# Design review of a minibinder against glucosylceramidase

The target was glucosylceramidase from Actinomycetes.

Target sequence: MINQNSGKCLVAADRGTANGTALQQWACGANTNQEWQFRSTGDGYYQVVNRNAPGLAWDVSGGAGATADGTTVQLWSYVGGSNQQWQAVDRGNGYYSFVARNSGKCLDVRDQSAVDGGLLQQWSCTSGPAQSFQLAAQP

Starting binder: RKKQLRAVLVAFRNEPTLPADGKQSVQDEIDALDKGYNSVRVAAALVLFNLAKYEKKFPGYFEKLRKFV

Here is the predicted structure of the unmutated complex.
Amino acid sequence: MINQNSGKCLVAADRGTANGTALQQWACGANTNQEWQFRSTGDGYYQVVNRNAPGLAWDVSGGAGATADGTTVQLWSYVGGSNQQWQAVDRGNGYYSFVARNSGKCLDVRDQSAVDGGLLQQWSCTSGPAQSFQLAAQP
Amino acid sequence: RKKQLRAVLVAFRNEPTLPADGKQSVQDEIDALDKGYNSVRVAAALVLFNLAKYEKKFPGYFEKLRKFV
Repeated sequence: MINQNSGKCLVAADRGTANGTALQQWACGANTNQEWQFRSTGDGYYQVVNRNAPGLAWDVSGGAGATADGTTVQLWSYVGGSNQQWQAVDRGNGYYSFVARNSGKCLDVRDQSAVDGGLLQQWSCTSGPAQSFQLAAQP
Repeated sequence: RKKQLRAVLVAFRNEPTLPADGKQSVQDEIDALDKGYNSVRVAAALVLFNLAKYEKKFPGYFEKLRKFV
């Protein structure tokens, strides 16, 4: 999964497997900490889980009530909260946005960062490249 | 395009050598497509992404699916 703005992949920081592991962008490689799977909720949304730590999903920090712009997106044990459920929206040209069920806001690379370690947040949807991700095939 | 993608997904799901986790992922996208949750492009992209580890075993299905993205 490759950010349009930076060309970098989404990773679980430091190959972490614990709740609260940071979701960040990093130079693309073959590590399982940048491999993701969409698991259907059955009602149009997906949990997005890490291959390295498959019990951990993309999580808007603070639970379903955390709806503000700038709220960090982390990895956390899946418990079925709407802050852990995402919908893929076609942006065209092979790029997608990911909309959090709890807030209706988009997965966003904070500050349009182009560097390794750039953090992920939710932010009002903009159609911009910091919120656009290419679904790359995983080996 | 929706009917054509669905036919490819059904055939892929029915492959006897596709493991159960792959069959379930393909079935989930057939169901989402049927309920109108995903466009043709989104449905095809999610199958390609989730089943990427099976591409070497099923290159023909991946070739067909890429035409929908």

All structures, gains and losses described here were computational estimates, not measurements.

## Around the target's S40 and Y46

Round 1, D28E+L46I, was computed to be favorable and became the incumbent. The binder's longer E28 reached the backbone of target S40 with a hydrogen bond, while I46 lay against target F38 and Y46 as leucine had. Binder N50 also gained a backbone hydrogen bond to target R51. Neither swap was tested alone.

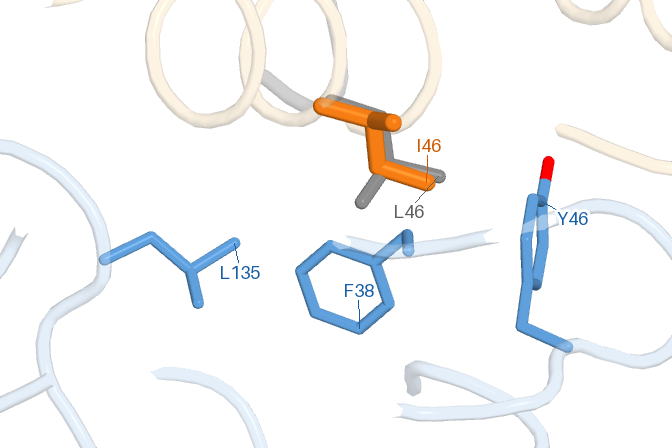
L46I beside target F38, Y46 and L135, with the old side chain gray, the new one orange and target residues blue. These views use one predicted model apiece and draw its polar contacts as dashes; only those that persist from model to model count as bonds in the text.

In round 2, Y37F+N38Y+A45S+N50H was computed to be strongly unfavorable. Binder Y38 hydrogen-bonded to target S40 and the G42–Y45 backbone, and S45 to target Y96. However, position 37 left target G44, position 50 lost its bond to target R51, and E29 stopped resting against target Y46. The added bonds apparently did not compensate.

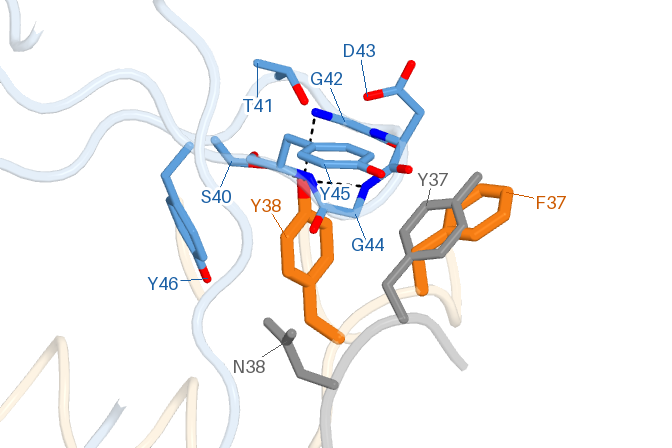
N38Y and Y37F along the target stretch from S40 to Y46.

E28K+E29D+R41K+N50D, in round 3, was also computed to be very unfavorable. Binder K28 let go of target S40, the shorter D29 hardly reached target Y46, and D50 lost the bond to target R51. K41 preserved the salt bridge to target D90, so the other swaps seemed the likelier causes.

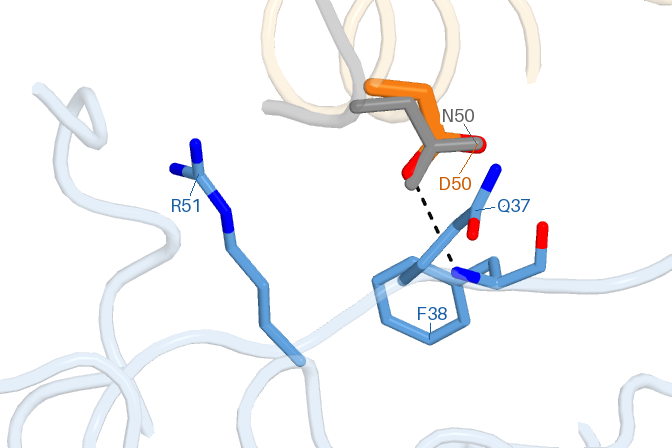
N50D near target Q37, F38 and R51.

Round 4 tried S25F+E29M, with an unfavorable computed result. Binder F25 only grazed target F38. M29 still leaned on target Y46 but lacked the carboxylate that had hydrogen-bonded to it, and binder E28 lost its bond to target S40. Nonpolar contact appeared a poor substitute here.

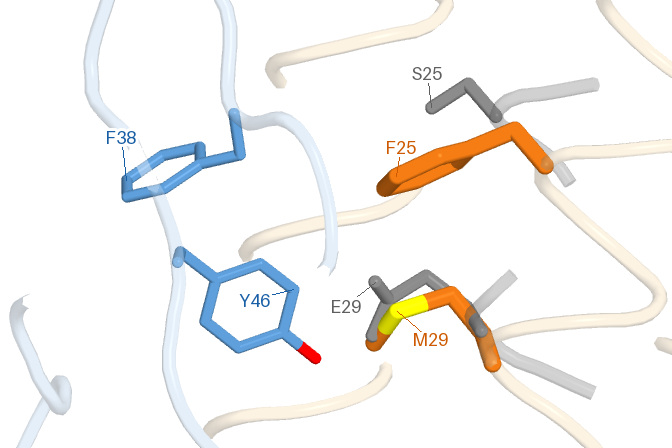
E29M and S25F with target F38 and Y46.

## The target's W36–F38 strand and D43–G44 loop

Round 5, D31K+S39G+F49Y+A52H, was computed to be favorable, and all four swaps were carried forward. Binder Y49 kept an aromatic ring against target W36, F38 and L135, traded M1 for A136, and hydrogen-bonded to the W36 backbone. H52 reached target A137, and binder R41 gained packing against target D90 and a backbone bond to Y96. K31 and G39 made no lasting contact, leaving positions 49 and 52 the more plausible contributors.

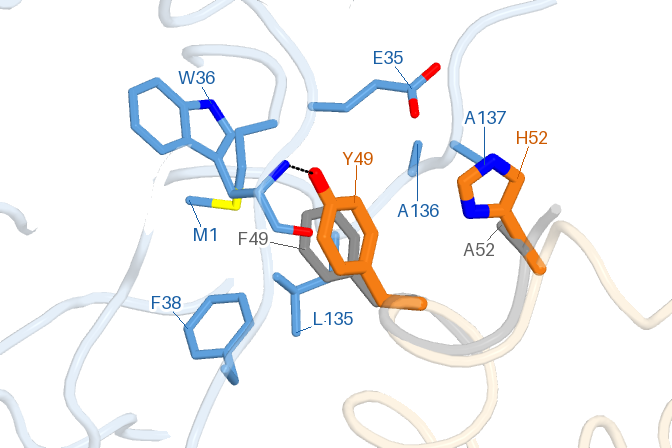
F49Y and A52H among target W36, F38, L135, A136 and A137.

The computed effect of Q24M+E28Q+Y37V+Y49F in round 6 was strongly unfavorable. Without the hydroxyl, binder F49 still packed but lost the bond to target W36. Q28 lost its bond to target S40, and the binder's backbone bonds to target Y96 and R51 disappeared. V37 kept its loop contacts and M24 stayed clear, suggesting that the missing hydrogen bonds mattered.

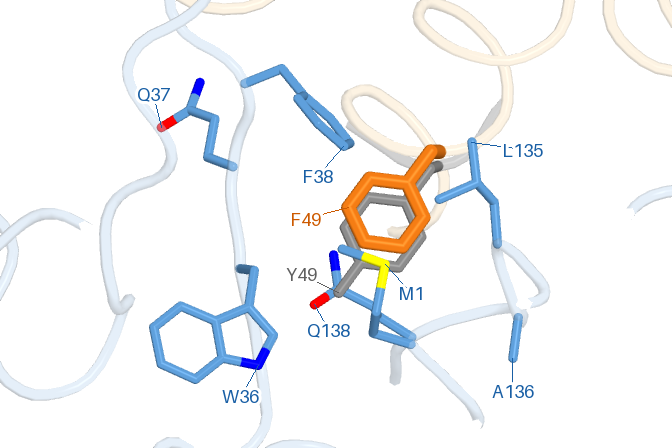
Y49F against target W36, F38, L135, A136 and Q138.

Round 7 introduced E29M+Y37E+N50Q+H52A, computed to be markedly unfavorable. Binder Q50 retained asparagine's bonds, and E37 added one to the target's G44 backbone. Yet M29 scarcely met target Y46, A52 gave up target A137, and E28 lost its bond to target S40. Placing E37 beside the target's acidic D43 may have added a cost.

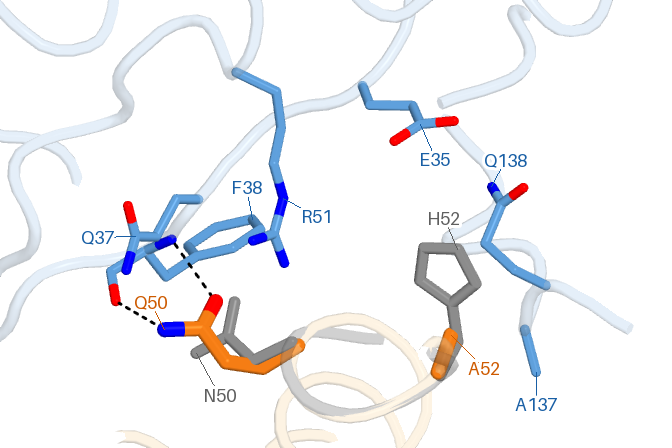
N50Q and H52A near target Q37, F38, R51, A137 and Q138.

For round 8, Q24R+Y37K was computed to be unfavorable. Binder position 24 had no stable partner before or after. K37 touched target D43 but no longer G44, and formed no salt bridge. A broad ring may have covered this loop better than a flexible, charged chain.

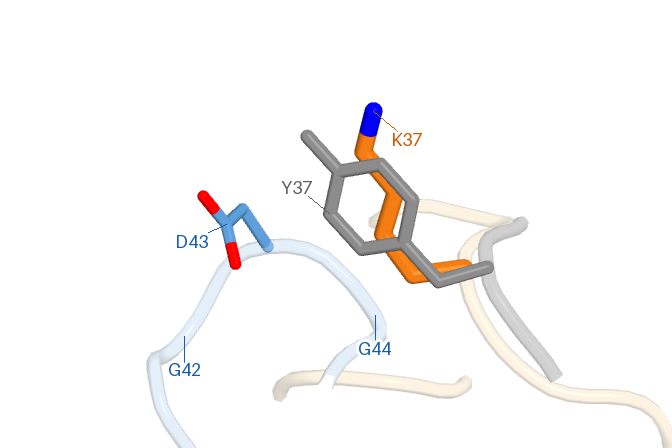
Y37K beside target G42, D43 and G44.

Round 9, Y37I+I46V+Y49F+N50S, came out strongly unfavorable in the computation. Each swap shrank a binder side chain that had touched the target, including those bonded to its W36 and F38 backbone. The binder could not be placed reliably, so no new contacts explained the result.

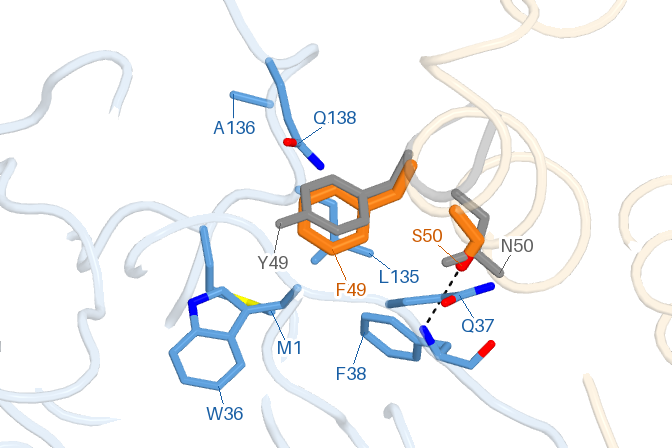
Y49F and N50S with target W36, Q37, F38 and L135.

E28M+R41K+Y49A+N50D was computed to be highly unfavorable in round 10. Of tyrosine's partners, binder A49 retained only target F38. M28 lost the bond to target S40, K41 the salt bridge to target D90, and D50 both its packing on target F38 and the bond to R51. The losses were too widespread to pin on one swap.

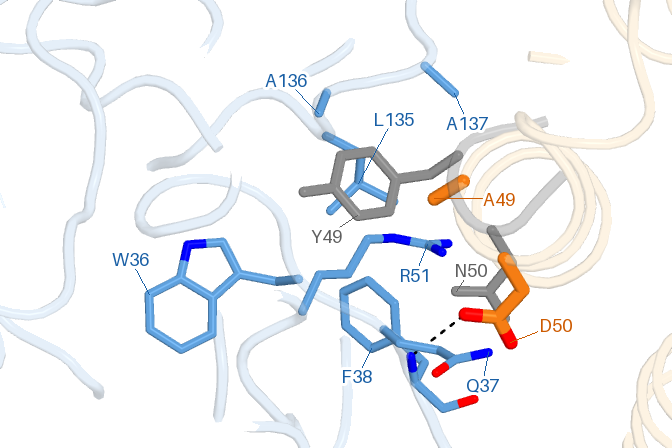
Y49A and N50D among target W36, F38, R51 and L135–A137.

## The binder loop beside target R51

Round 11 brought K53P+Y54V+R66K+V69Q, which was computed to be favorable and replaced the incumbent. Binder K53 had held a positive charge near target R51, whereas neutral P53 merely brushed it. Proline may have eased repulsion or stiffened the loop, though its effect was not isolated. V54 and K66 stayed off the target, and Q69, like valine, only skimmed target Y96. Binder V42 gained contact with target D90, while I46 lost target F38.

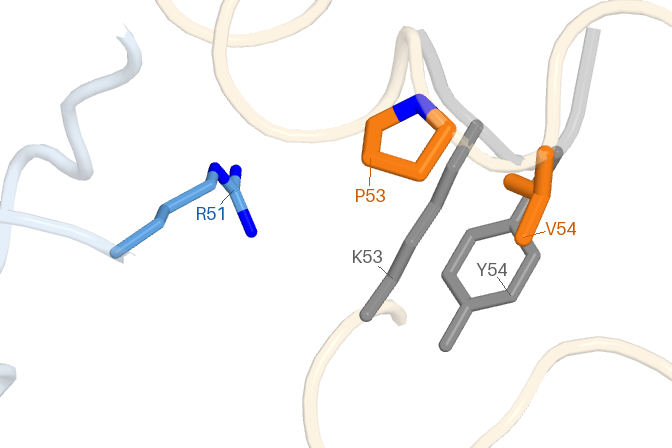
K53P and Y54V with target R51.

## Across the target's F38, Y46 and Y96

In round 12, the computation rated E29Q+N38D unfavorable. Binder Q29 kept its hydrogen bond and packing with target Y46, but D38 lost asparagine's bond to that residue. Packing against target S40, D43 and D90 also lapsed. This pointed toward N38D, perhaps because a carboxylate suited the neighborhood of target D43 poorly.

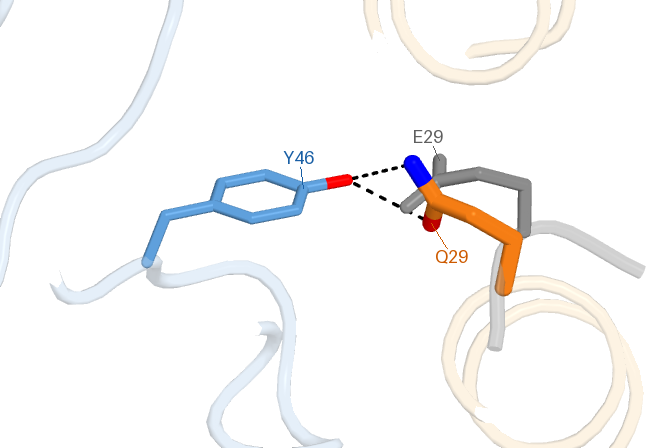
E29Q next to target Y46.

Round 13, E28H+E29Y, was computed to be strongly unfavorable. Binder H28 still met target S40, but Y29 abandoned target Y46 and only grazed F38. The binder shifted, and its R41 lost packing on target D90 and the bond to Y96. The rings may have been too bulky for the earlier arrangement.

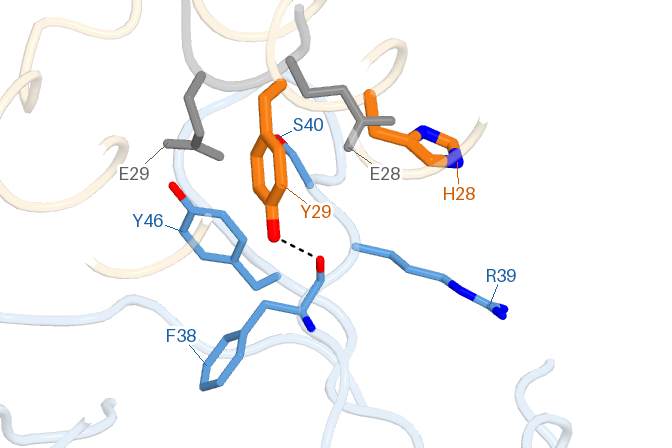
E29Y and E28H near target F38, R39, S40 and Y46.

A very unfavorable estimate followed for E28T+E29Q+R41L+A45Q in round 14. The replaced binder residues had engaged target S40, Y46, D90 and Y96. No dependable placement emerged, so lost charge pairing at binder position 41 and crowding at 45 remained conjectures.

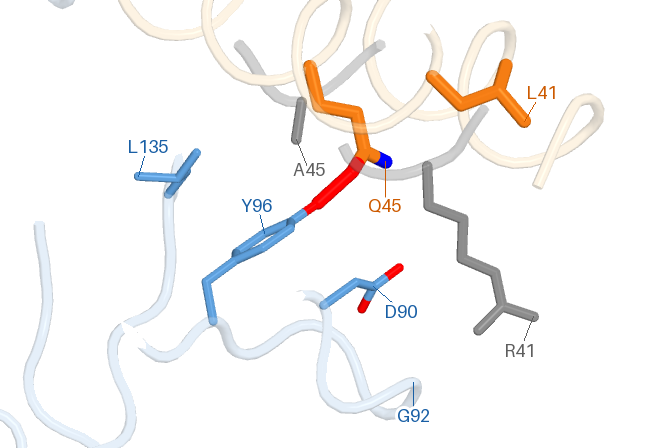
A45Q and R41L with target D90, G92, Y96 and L135.

Round 15 combined E28D+Y37K+V42R+N50Q and was computed to be sharply unfavorable. Binder R42 bonded to the backbone of target A88, but neither it nor R41 packed against target D90. K37 nearly lost the target's D43–G44 loop, and Q50 kept its bonds while its packing moved from target F38 to Q37. As in round 2, new bonding did not appear to offset lost packing.

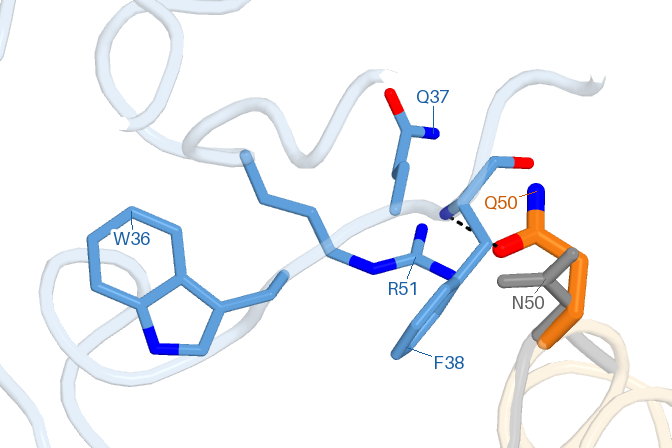
N50Q beside target W36, Q37, F38 and R51.

With E29F+Y49V, round 16 was computed to be strongly unfavorable. Binder F29 touched target Y46 without a hydrogen bond, and the smaller V49 lost target W36 and A137. Binder H52 also left target A137, and packing on target D90 fell away. Scattered gains, including a V49 backbone bond to target R51, seemed insufficient.

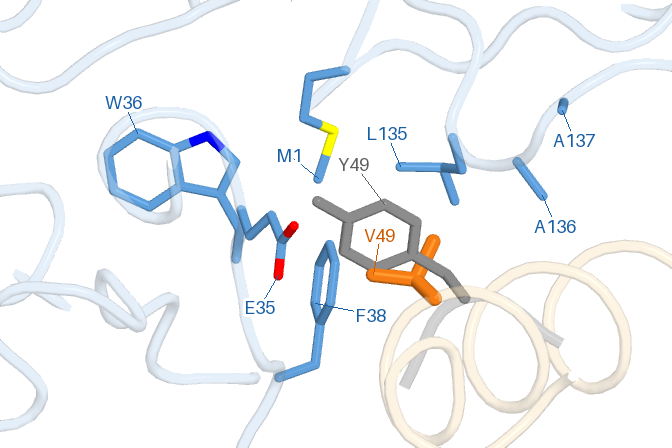
Y49V among target W36, F38, L135, A136 and A137.

Round 17, A20E+S25F+E29M+G60E, was computed to be unfavorable. Binder F25 and I46 both gained packing against target F38, while E20 and E60 found no steady partner. M29 again forfeited the hydrogen bond to target Y46, a plausible cost shared with round 4.

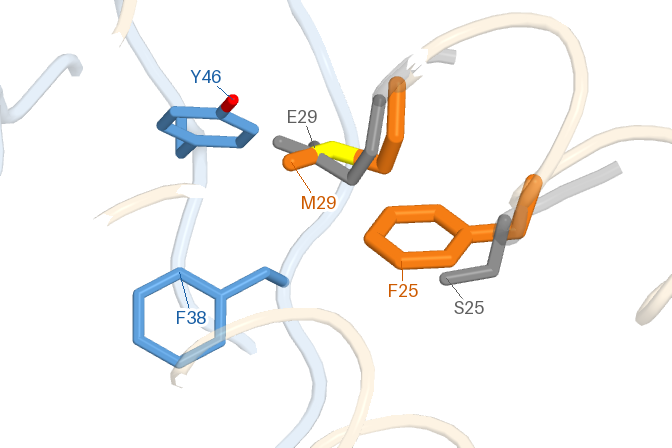
E29M and S25F beside target F38 and Y46.

## The interface as a whole

The best design was the incumbent from round 11, computed to be far more favorable than the start, with a confidently predicted interface. It carried D28E+L46I, D31K+S39G+F49Y+A52H and K53P+Y54V+R66K+V69Q.

Final binder: RKKQLRAVLVAFRNEPTLPADGKQSVQEEIKALDKGYNGVRVAAAIVLYNLHPVEKKFPGYFEKLKKFQ

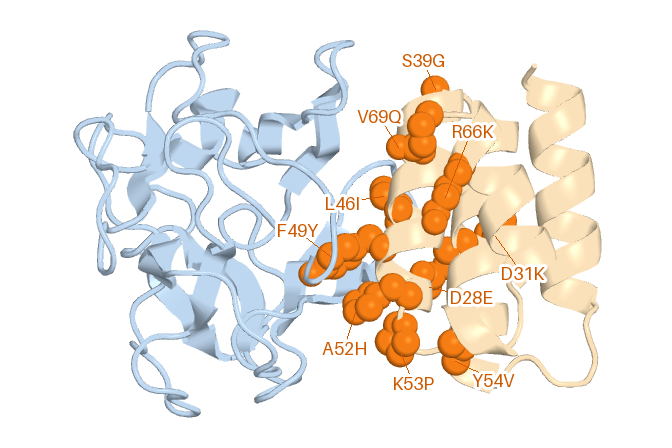
The final complex, with the target pale blue, the binder pale orange and side chains that differ from the start as orange spheres.

The predictions favored a binder that paired packing with hydrogen bonds to the target's strand backbone. On the binder's third helix, that meant tyrosine at 49 for target W36 and asparagine at 50 for target F38, with H52 reaching target A137. The same helix offered compact, nonpolar V42 and A45 to target Y96, I46 to target Y46, and R41 to target D90 and Y96.

Elsewhere, they favored binder E29 and N38 as hydrogen-bond partners for target Y46, Y37 across the target's D43–G44 loop, and E28 against target S40. E28's hydrogen bond and R41's salt bridge were absent from the final model, so neither appeared essential.

The predictions ran against nonpolar or aromatic residues at binder position 29, lysine at 37, replacements for Y49 or N50, and possibly a positive charge near target R51. Because every round combined swaps, these preferences remained inferences, best supported where they recurred.